Biochemist: Which surface does this 94-residue minibinder cover on its target, phosphopantetheine adenylyltransferase from an Actinomycetes bacterium?

The target is: MKILIPGSFDPPTNGHIDVINRCSDIFSDIVVGVVVNPSKDSLFSPDERSSILEEIYSNKSNVTVESFEGLLVDFATSQSVDAIVKGLRAMTDFDYEFQMAQANSTLKGFETIFIPSSPEYGYLSSSMVKEIHSYGGDISSLVPKNVLEKMKNV

The starting binder is: SEKLRELNKAMIKIMKIGIEDFYNLVKAGKLKEALDYGWFVYAQASALFLRIRRAYKQGGASDEDFEEAKEILENFKKEVEELQKKLEEIEKNS

This is the structural model for those sequences.
Amino acid sequence: MKILIPGSFDPPTNGHIDVINRCSDIFSDIVVGVVVNPSKDSLFSPDERSSILEEIYSNKSNVTVESFEGLLVDFATSQSVDAIVKGLRAMTDFDYEFQMAQANSTLKGFETIFIPSSPEYGYLSSSMVKEIHSYGGDISSLVPKNVLEKMKNV
Amino acid sequence: SEKLRELNKAMIKIMKIGIEDFYNLVKAGKLKEALDYGWFVYAQASALFLRIRRAYKQGGASDEDFEEAKEILENFKKEVEELQKKLEEIEKNS
């Protein structure tokens, strides 16, 4: 079964890596979809975000990283995925995520599956990483090493 | 169909991942955190079970997969409830 894990990954966090790794143990083929939104300010360019993830997964042949712009379900169709999988944190608004999953199913018939994040990463988001970093806080336990190095230059 | 059967088996594996995380919190002595996480996992696992049950009623899941998912959910609920009782007793004595 081939699945799509979508996200901005700006920056990628250890919470994102946890979800991708859990999915790689369950599903045979993983597409990590880096969402390009030109109307949003981002910390890293889409190419930078994709490169970070490609480096992390260079030794995992069943994980592919692709950037995309536009509707998630159109990208899912172009990649021939069987389902969309999203991480679910304890603090996530489950009703909102369920509404978005139903909308995607209605548009193209894609099933969305939620996989729980490790409790260790239940509060971890890219926004939290950016905020802690902006105050000079230590993010070394929150992000992959290659993200940590790139964050030194921002 | 085979894709639907694969999806149902994947959902059962996902139910087990959240439950294992709960047990790891309990083993670490993080009982209050384990309780909150346990109810979160129970809610998510219940949603997965309802999807498996729907597939089962339509002939898209085996008897074995349906019964496994049902047993997992029922047993986990009992374990979270027992942890809740344990913590309530500890708080009464503090």

Structural biologist: Two binder helices cover a largely hydrophobic patch, including target strand residues Leu88 and Ile113 to Pro116, with charged Arg22, Asp82 and Glu111 alongside. All structures and binding outcomes here are computed predictions, not measurements.

Biochemist: The first trial is Lys32Arg+Arg51Lys, in helix 2. Lys32 has no lasting target contact, while Arg51 salt-bridges target Glu111 and hydrogen-bonds to Thr112's backbone. How would the interaction change?

Structural biologist: It is predicted to strengthen, making this the current lead. Lys51 keeps only the salt bridge, Arg32 finds no stable partner, and binder Met11 and Phe40 gain target Ile113 and Met91, respectively. Neither mutation can be credited alone.

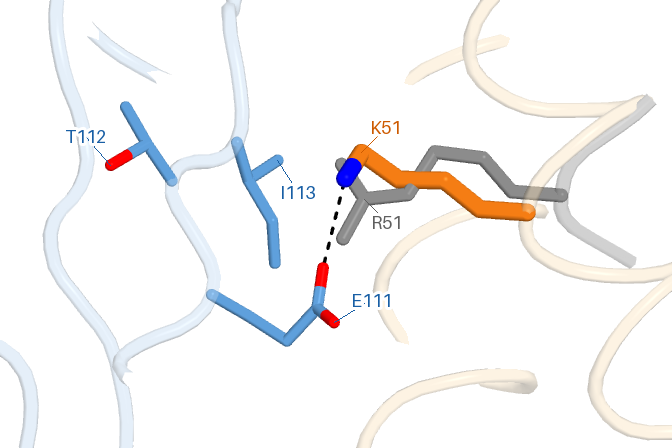
Arg51Lys, with the old side chain gray, the new one orange, and target Glu111, Thr112 and Ile113 blue. The close-ups each come from a single predicted structure, whose polar contacts are dashed; only those that persist from model to model count as bonds in the text.

Biochemist: Ala47, in helix 2, grazes target Phe98. Does Ala47Ile strengthen binding?

Structural biologist: No, predicted binding weakens. Isoleucine reaches target Phe94 and Phe98, but perhaps its bulk is hard to accommodate.

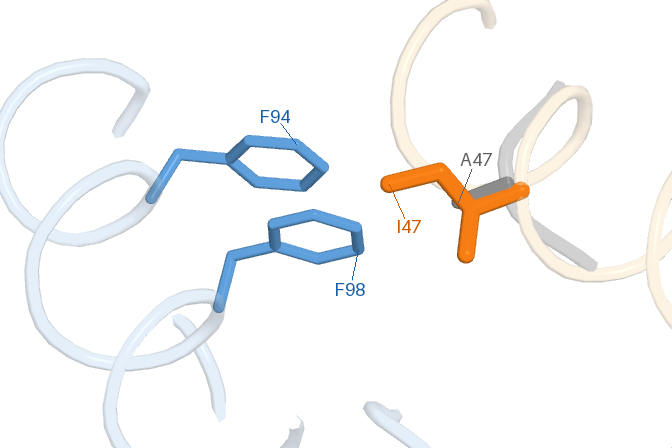
Ala47Ile beside target Phe94 and Phe98.

Biochemist: Ala10, in helix 1, touches target Phe27; Phe40, in helix 2, spans target Leu88 to Met91 and Pro116. What is the impact of Ala10Val+Phe40Val?

Structural biologist: Strongly negative, by prediction. Val10 adds target Ile26, but Val40 retains only Leu88 and Ala90. Losing the ring's broad coverage may contribute.

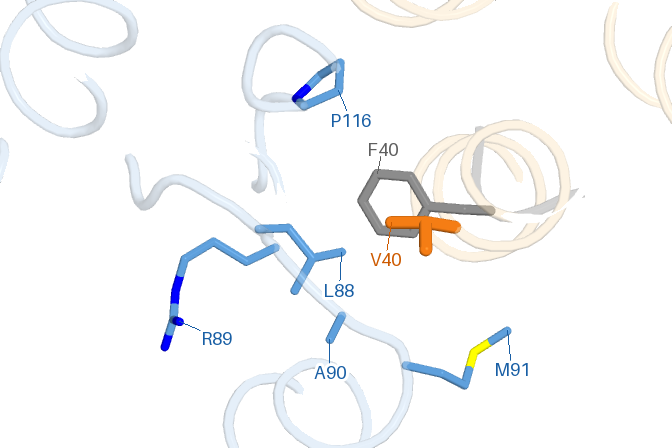
Phe40Val with target Leu88 to Met91 and Pro116.

Biochemist: Asp21Ala+Phe40Leu replaces that ring and helix 1's Asp21, which pairs with target Arg22 and touches Pro119. Tighter or looser than the current lead?

Structural biologist: Much looser, as modelled. Ala21 keeps Pro119 without the salt bridge, and Leu40 reaches only target Ala90 and Met91. Either loss could matter.

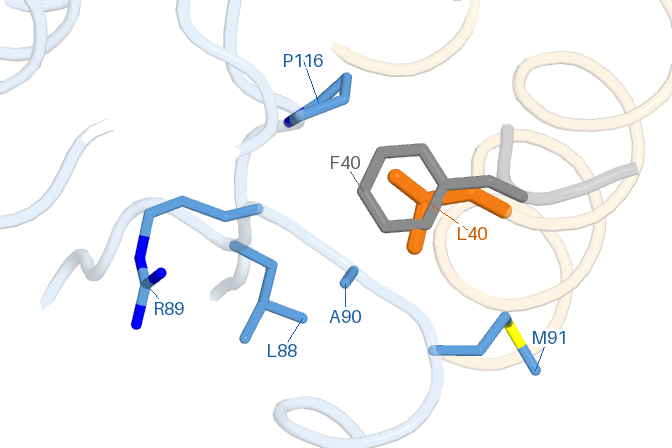
Phe40Leu with target Leu88 to Met91 and Pro116.

Biochemist: Leu7, in helix 1, rests against target Met1, Glu111 and Ile113. Should I prioritize Leu7Ile?

Structural biologist: No, predicted binding falls. Ile7 keeps only Met1, which binder Glu6 no longer contacts. Branching nearer the backbone probably limits its reach.

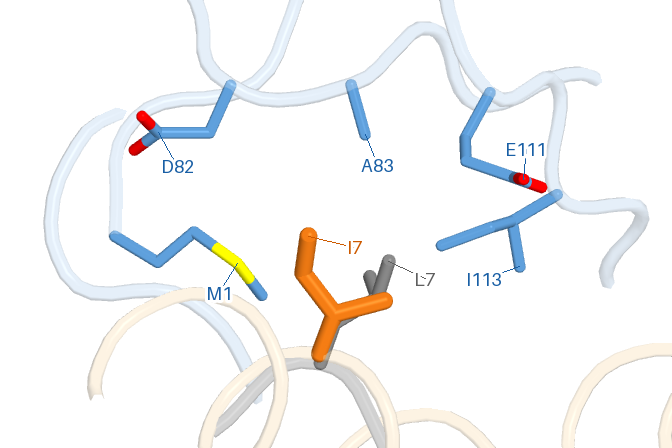
Leu7Ile near target Met1, Glu111 and Ile113.

Biochemist: Gln44, in helix 2, hydrogen-bonds to target Phe114's backbone and touches Pro116. Is Gln44Ile an improvement?

Structural biologist: Yes, a predicted improvement, and it joins the current lead. Ile44 nestles among target Leu88, Phe94, Phe114 and Pro116. Fitting this hydrophobic cluster apparently outweighs the lost hydrogen bond.

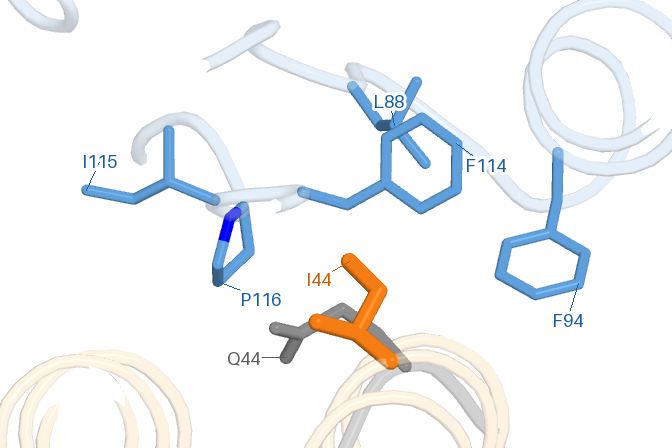
Gln44Ile among target Leu88, Phe94, Phe114 and Pro116.

Biochemist: How would Ile44Trp, within that cluster, change the interaction?

Structural biologist: It is expected to weaken it greatly. Tryptophan keeps those partners and restores the backbone hydrogen bond, but binder Phe40 loses target Arg89 and Pro116. The large ring may crowd its neighbour.

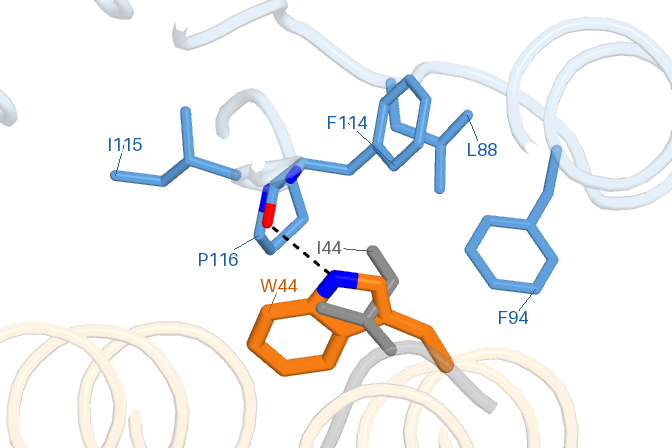
Ile44Trp among target Leu88, Phe94, Phe114 and Pro116.

Biochemist: Ala10 touches target Phe27; Tyr37, in helix 2, hydrogen-bonds to target Ser117's backbone and meets Pro119. Does Ala10Tyr+Tyr37Val strengthen binding?

Structural biologist: No, computed binding gets much weaker. Tyr10 adds target Met1 and Ile26, while Val37 loses the hydrogen bond. Crowding at position 10 is possible, though the pair leaves the cause open.

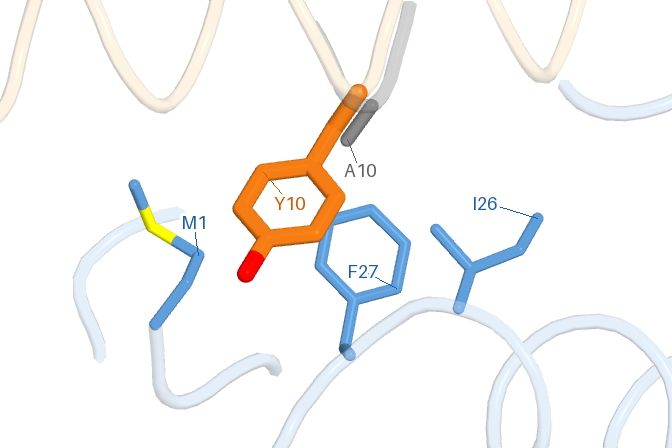
Ala10Tyr beside target Met1, Ile26 and Phe27.

Biochemist: Tyr37Lys+Phe40Ile changes that same tyrosine and the ring spanning target Leu88 to Met91 and Pro116. How would you describe the impact?

Structural biologist: Most likely negative, the prediction says. Lys37 preserves the tyrosine's contacts, but Ile40 holds only target Ala90 and Met91, and binder Ile44 loses target Phe94. Reduced packing seems the likelier cause.

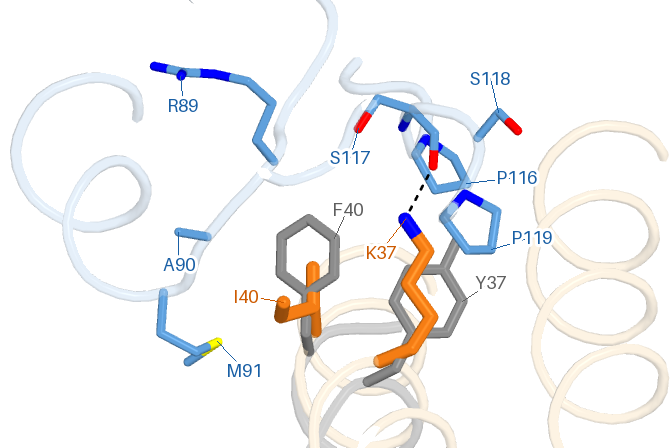
Tyr37Lys+Phe40Ile with target Arg89 to Met91 and Pro116 to Pro119.

Biochemist: Ile44 sits against target Leu88, Phe94, Phe114 and Pro116. Is Ile44Tyr tighter or looser?

Structural biologist: Looser, in the model. Tyr44 loses Leu88 and Phe114, and binder Phe40 and Ala43 lose target Met91. Large aromatics seem to fit poorly here.

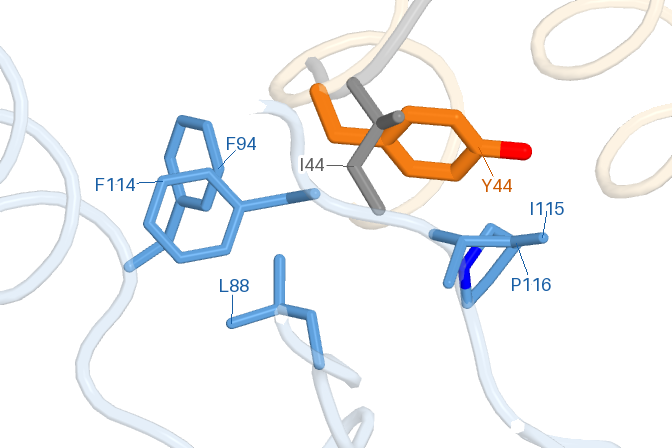
Ile44Tyr among target Leu88, Phe94, Phe114 and Pro116.

Biochemist: Phe40 and Ile44 share target Leu88 and Pro116. Should I prioritize Phe40Val+Ile44Met?

Structural biologist: No, expected binding falls. Val40 touches only target Met91, and Met44 trades target Phe94 for Ile115. Methionine apparently cannot compensate for the missing ring.

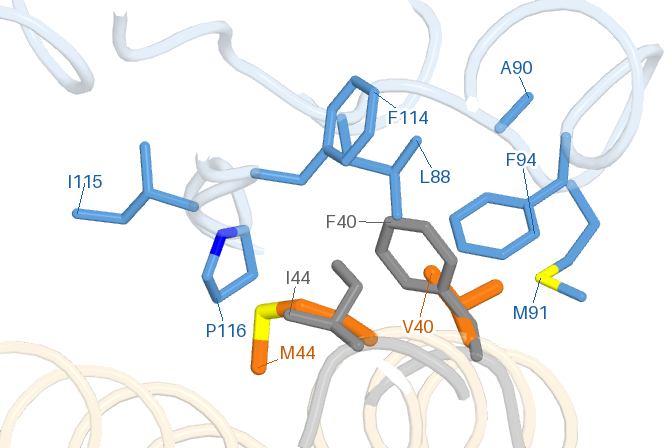
Phe40Val+Ile44Met with target Leu88, Met91, Phe94 and Phe114 to Pro116.

Biochemist: Ile14, in helix 1, contacts target Ile115. Does Ile14Phe improve binding?

Structural biologist: No, it is a predicted regression. The ring adds target Arg22, Cys23, Ile26 and Phe27, but binder Ile17 loses target Ile26 and binder Ile44 loses target Phe114. Its bulk may displace other packing.

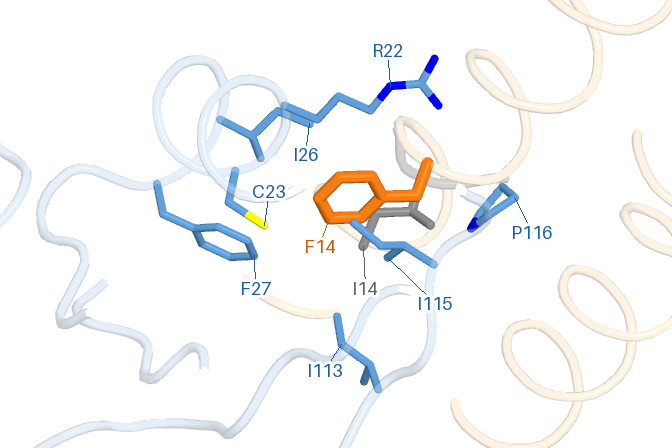
Ile14Phe near target Arg22, Cys23, Ile26, Phe27 and Ile115.

Biochemist: Ala43, in helix 2, touches target Met91. How would Ala43Val change the interaction?

Structural biologist: Predicted binding hardly changes, so the current lead stays. Valine adds target Phe94, suggesting spare room with little reward for filling it.

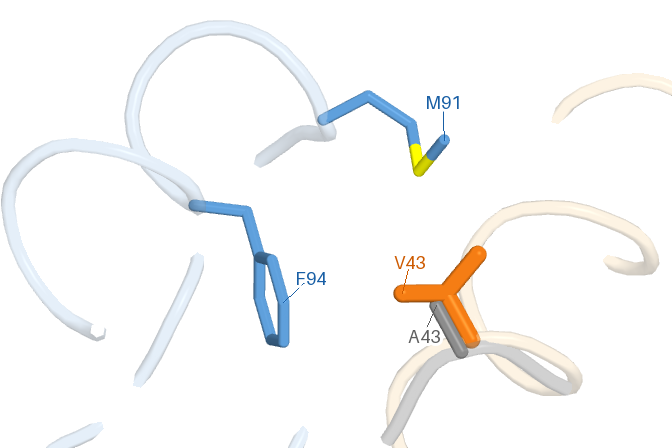
Ala43Val beside target Met91 and Phe94.

Biochemist: Met11, in helix 1, lies against target Ile113. Does Met11His strengthen binding?

Structural biologist: No, modelled binding weakens. Histidine keeps that contact, while binder Lys51 gains a hydrogen bond to target Thr112 and binder Ile44 loses target Phe114. A polar ring may suit hydrophobic Ile113 less well.

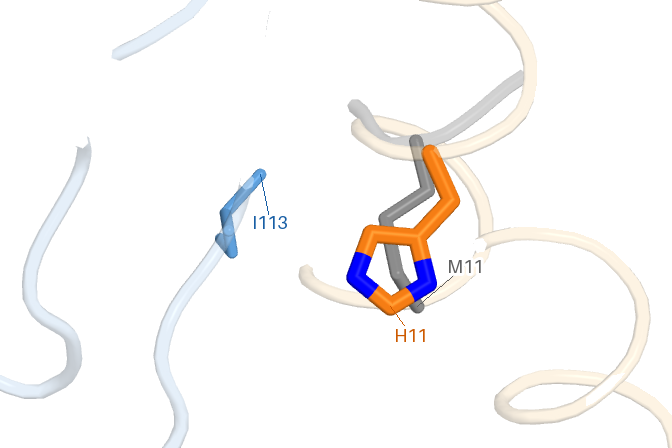
Met11His beside target Ile113.

Biochemist: Ala10 meets target Phe27, and helix 2's Leu48 just brushes target Ile113 and Phe114. What impact does Ala10Val+Leu48Val have?

Structural biologist: A strongly negative one is predicted. Val10 adds target Met1, Val48 only skims Phe114, and binder Leu7 loses Ile113. Binder Ile14 also switches partners, so helix 1 may sit differently, through either mutation.

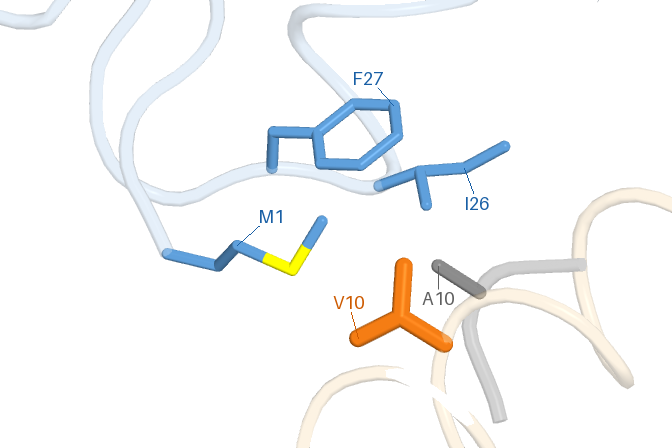
Ala10Val beside target Met1, Ile26 and Phe27.

Biochemist: Ile17, in helix 1, touches target Arg22 and Ile26. Is Ile17Leu tighter or looser?

Structural biologist: Neither; predicted affinity roughly matches the current lead, which stays. Leucine exchanges Ile26 for target Ile115, plausibly an even hydrophobic trade.

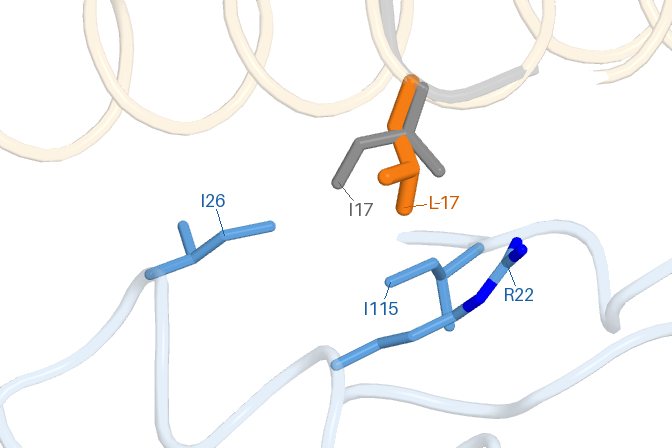
Ile17Leu near target Arg22, Ile26 and Ile115.

Biochemist: Tyr37 engages target Ser117's backbone and Pro119. Should I prioritize Tyr37Thr?

Structural biologist: There is no particular reason to; computed binding is about the same, and tyrosine stays. Threonine loses the hydrogen bond and scarcely reaches Pro119, so those contacts seem dispensable.

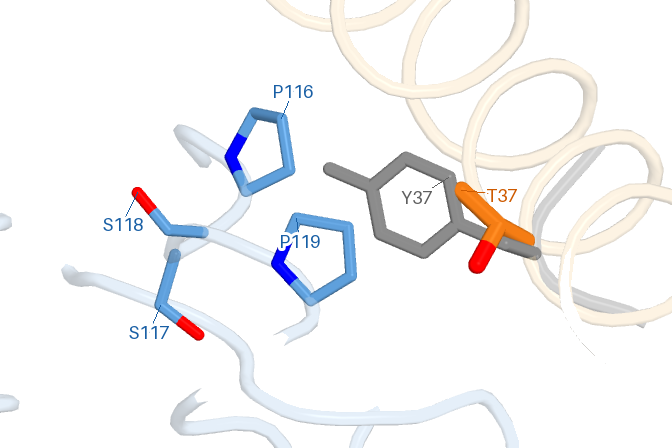
Tyr37Thr beside target Pro116 to Pro119.

Biochemist: Leu7 contacts target Met1 and Ile113, and Ile14 contacts target Ile115. Is Leu7Val+Ile14Met an improvement?

Structural biologist: No, a large predicted regression. Met14 adds target Ile26, Phe27 and Ile113, but Val7 keeps only Met1. That echoes Leu7Ile, though methionine may share the blame.

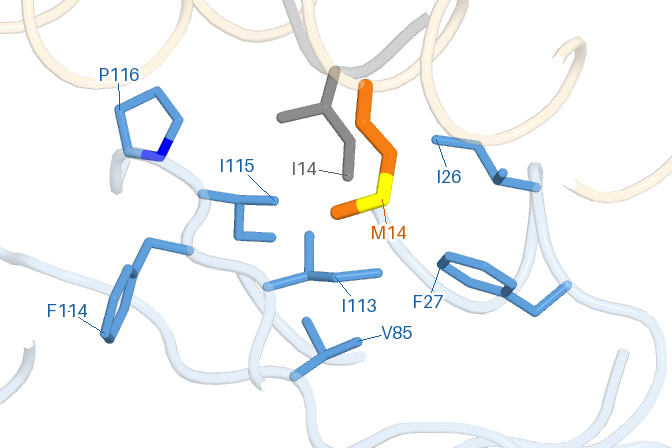
Ile14Met near target Ile26, Phe27, Ile113 and Ile115.

Biochemist: Which design comes out best overall?

Structural biologist: The one carrying Lys32Arg+Arg51Lys+Gln44Ile. It is predicted to bind far better than the start, with a confidently modelled interface.

Its sequence is: SEKLRELNKAMIKIMKIGIEDFYNLVKAGKLREALDYGWFVYAIASALFLKIRRAYKQGGASDEDFEEAKEILENFKKEVEELQKKLEEIEKNS

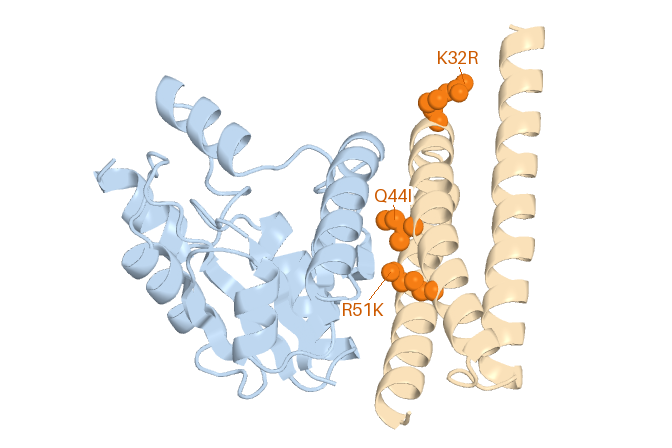
The final complex, with the target pale blue, the binder pale orange and the mutated side chains as orange spheres.

Biochemist: So what does this target want from a binder?

Structural biologist: The predictions favor hydrophobic side chains of well-matched shape. On binder helix 2, that means aromatic Phe40 across target Leu88 to Met91, and compact Ile44 against target Leu88, Phe94, Phe114 and Pro116. On helix 1, they favor Leu7 and Met11 against target Ile113, Ile14 against target Ile115, and probably a small residue at 10, although positions 10 and 40 change only in paired mutations.

The favored design also has salt bridges from binder Lys3 to target Asp82, binder Asp21 to target Arg22, and binder Lys51 and Arg54 to target Glu111. Binder positions 17, 37 and 43 tolerate some change. The predictions argue against shrinking Phe40, beta-branching at 7, histidine at 11, large rings at 14 or 44, and isoleucine at 47, even where the new side chain touches more of the target.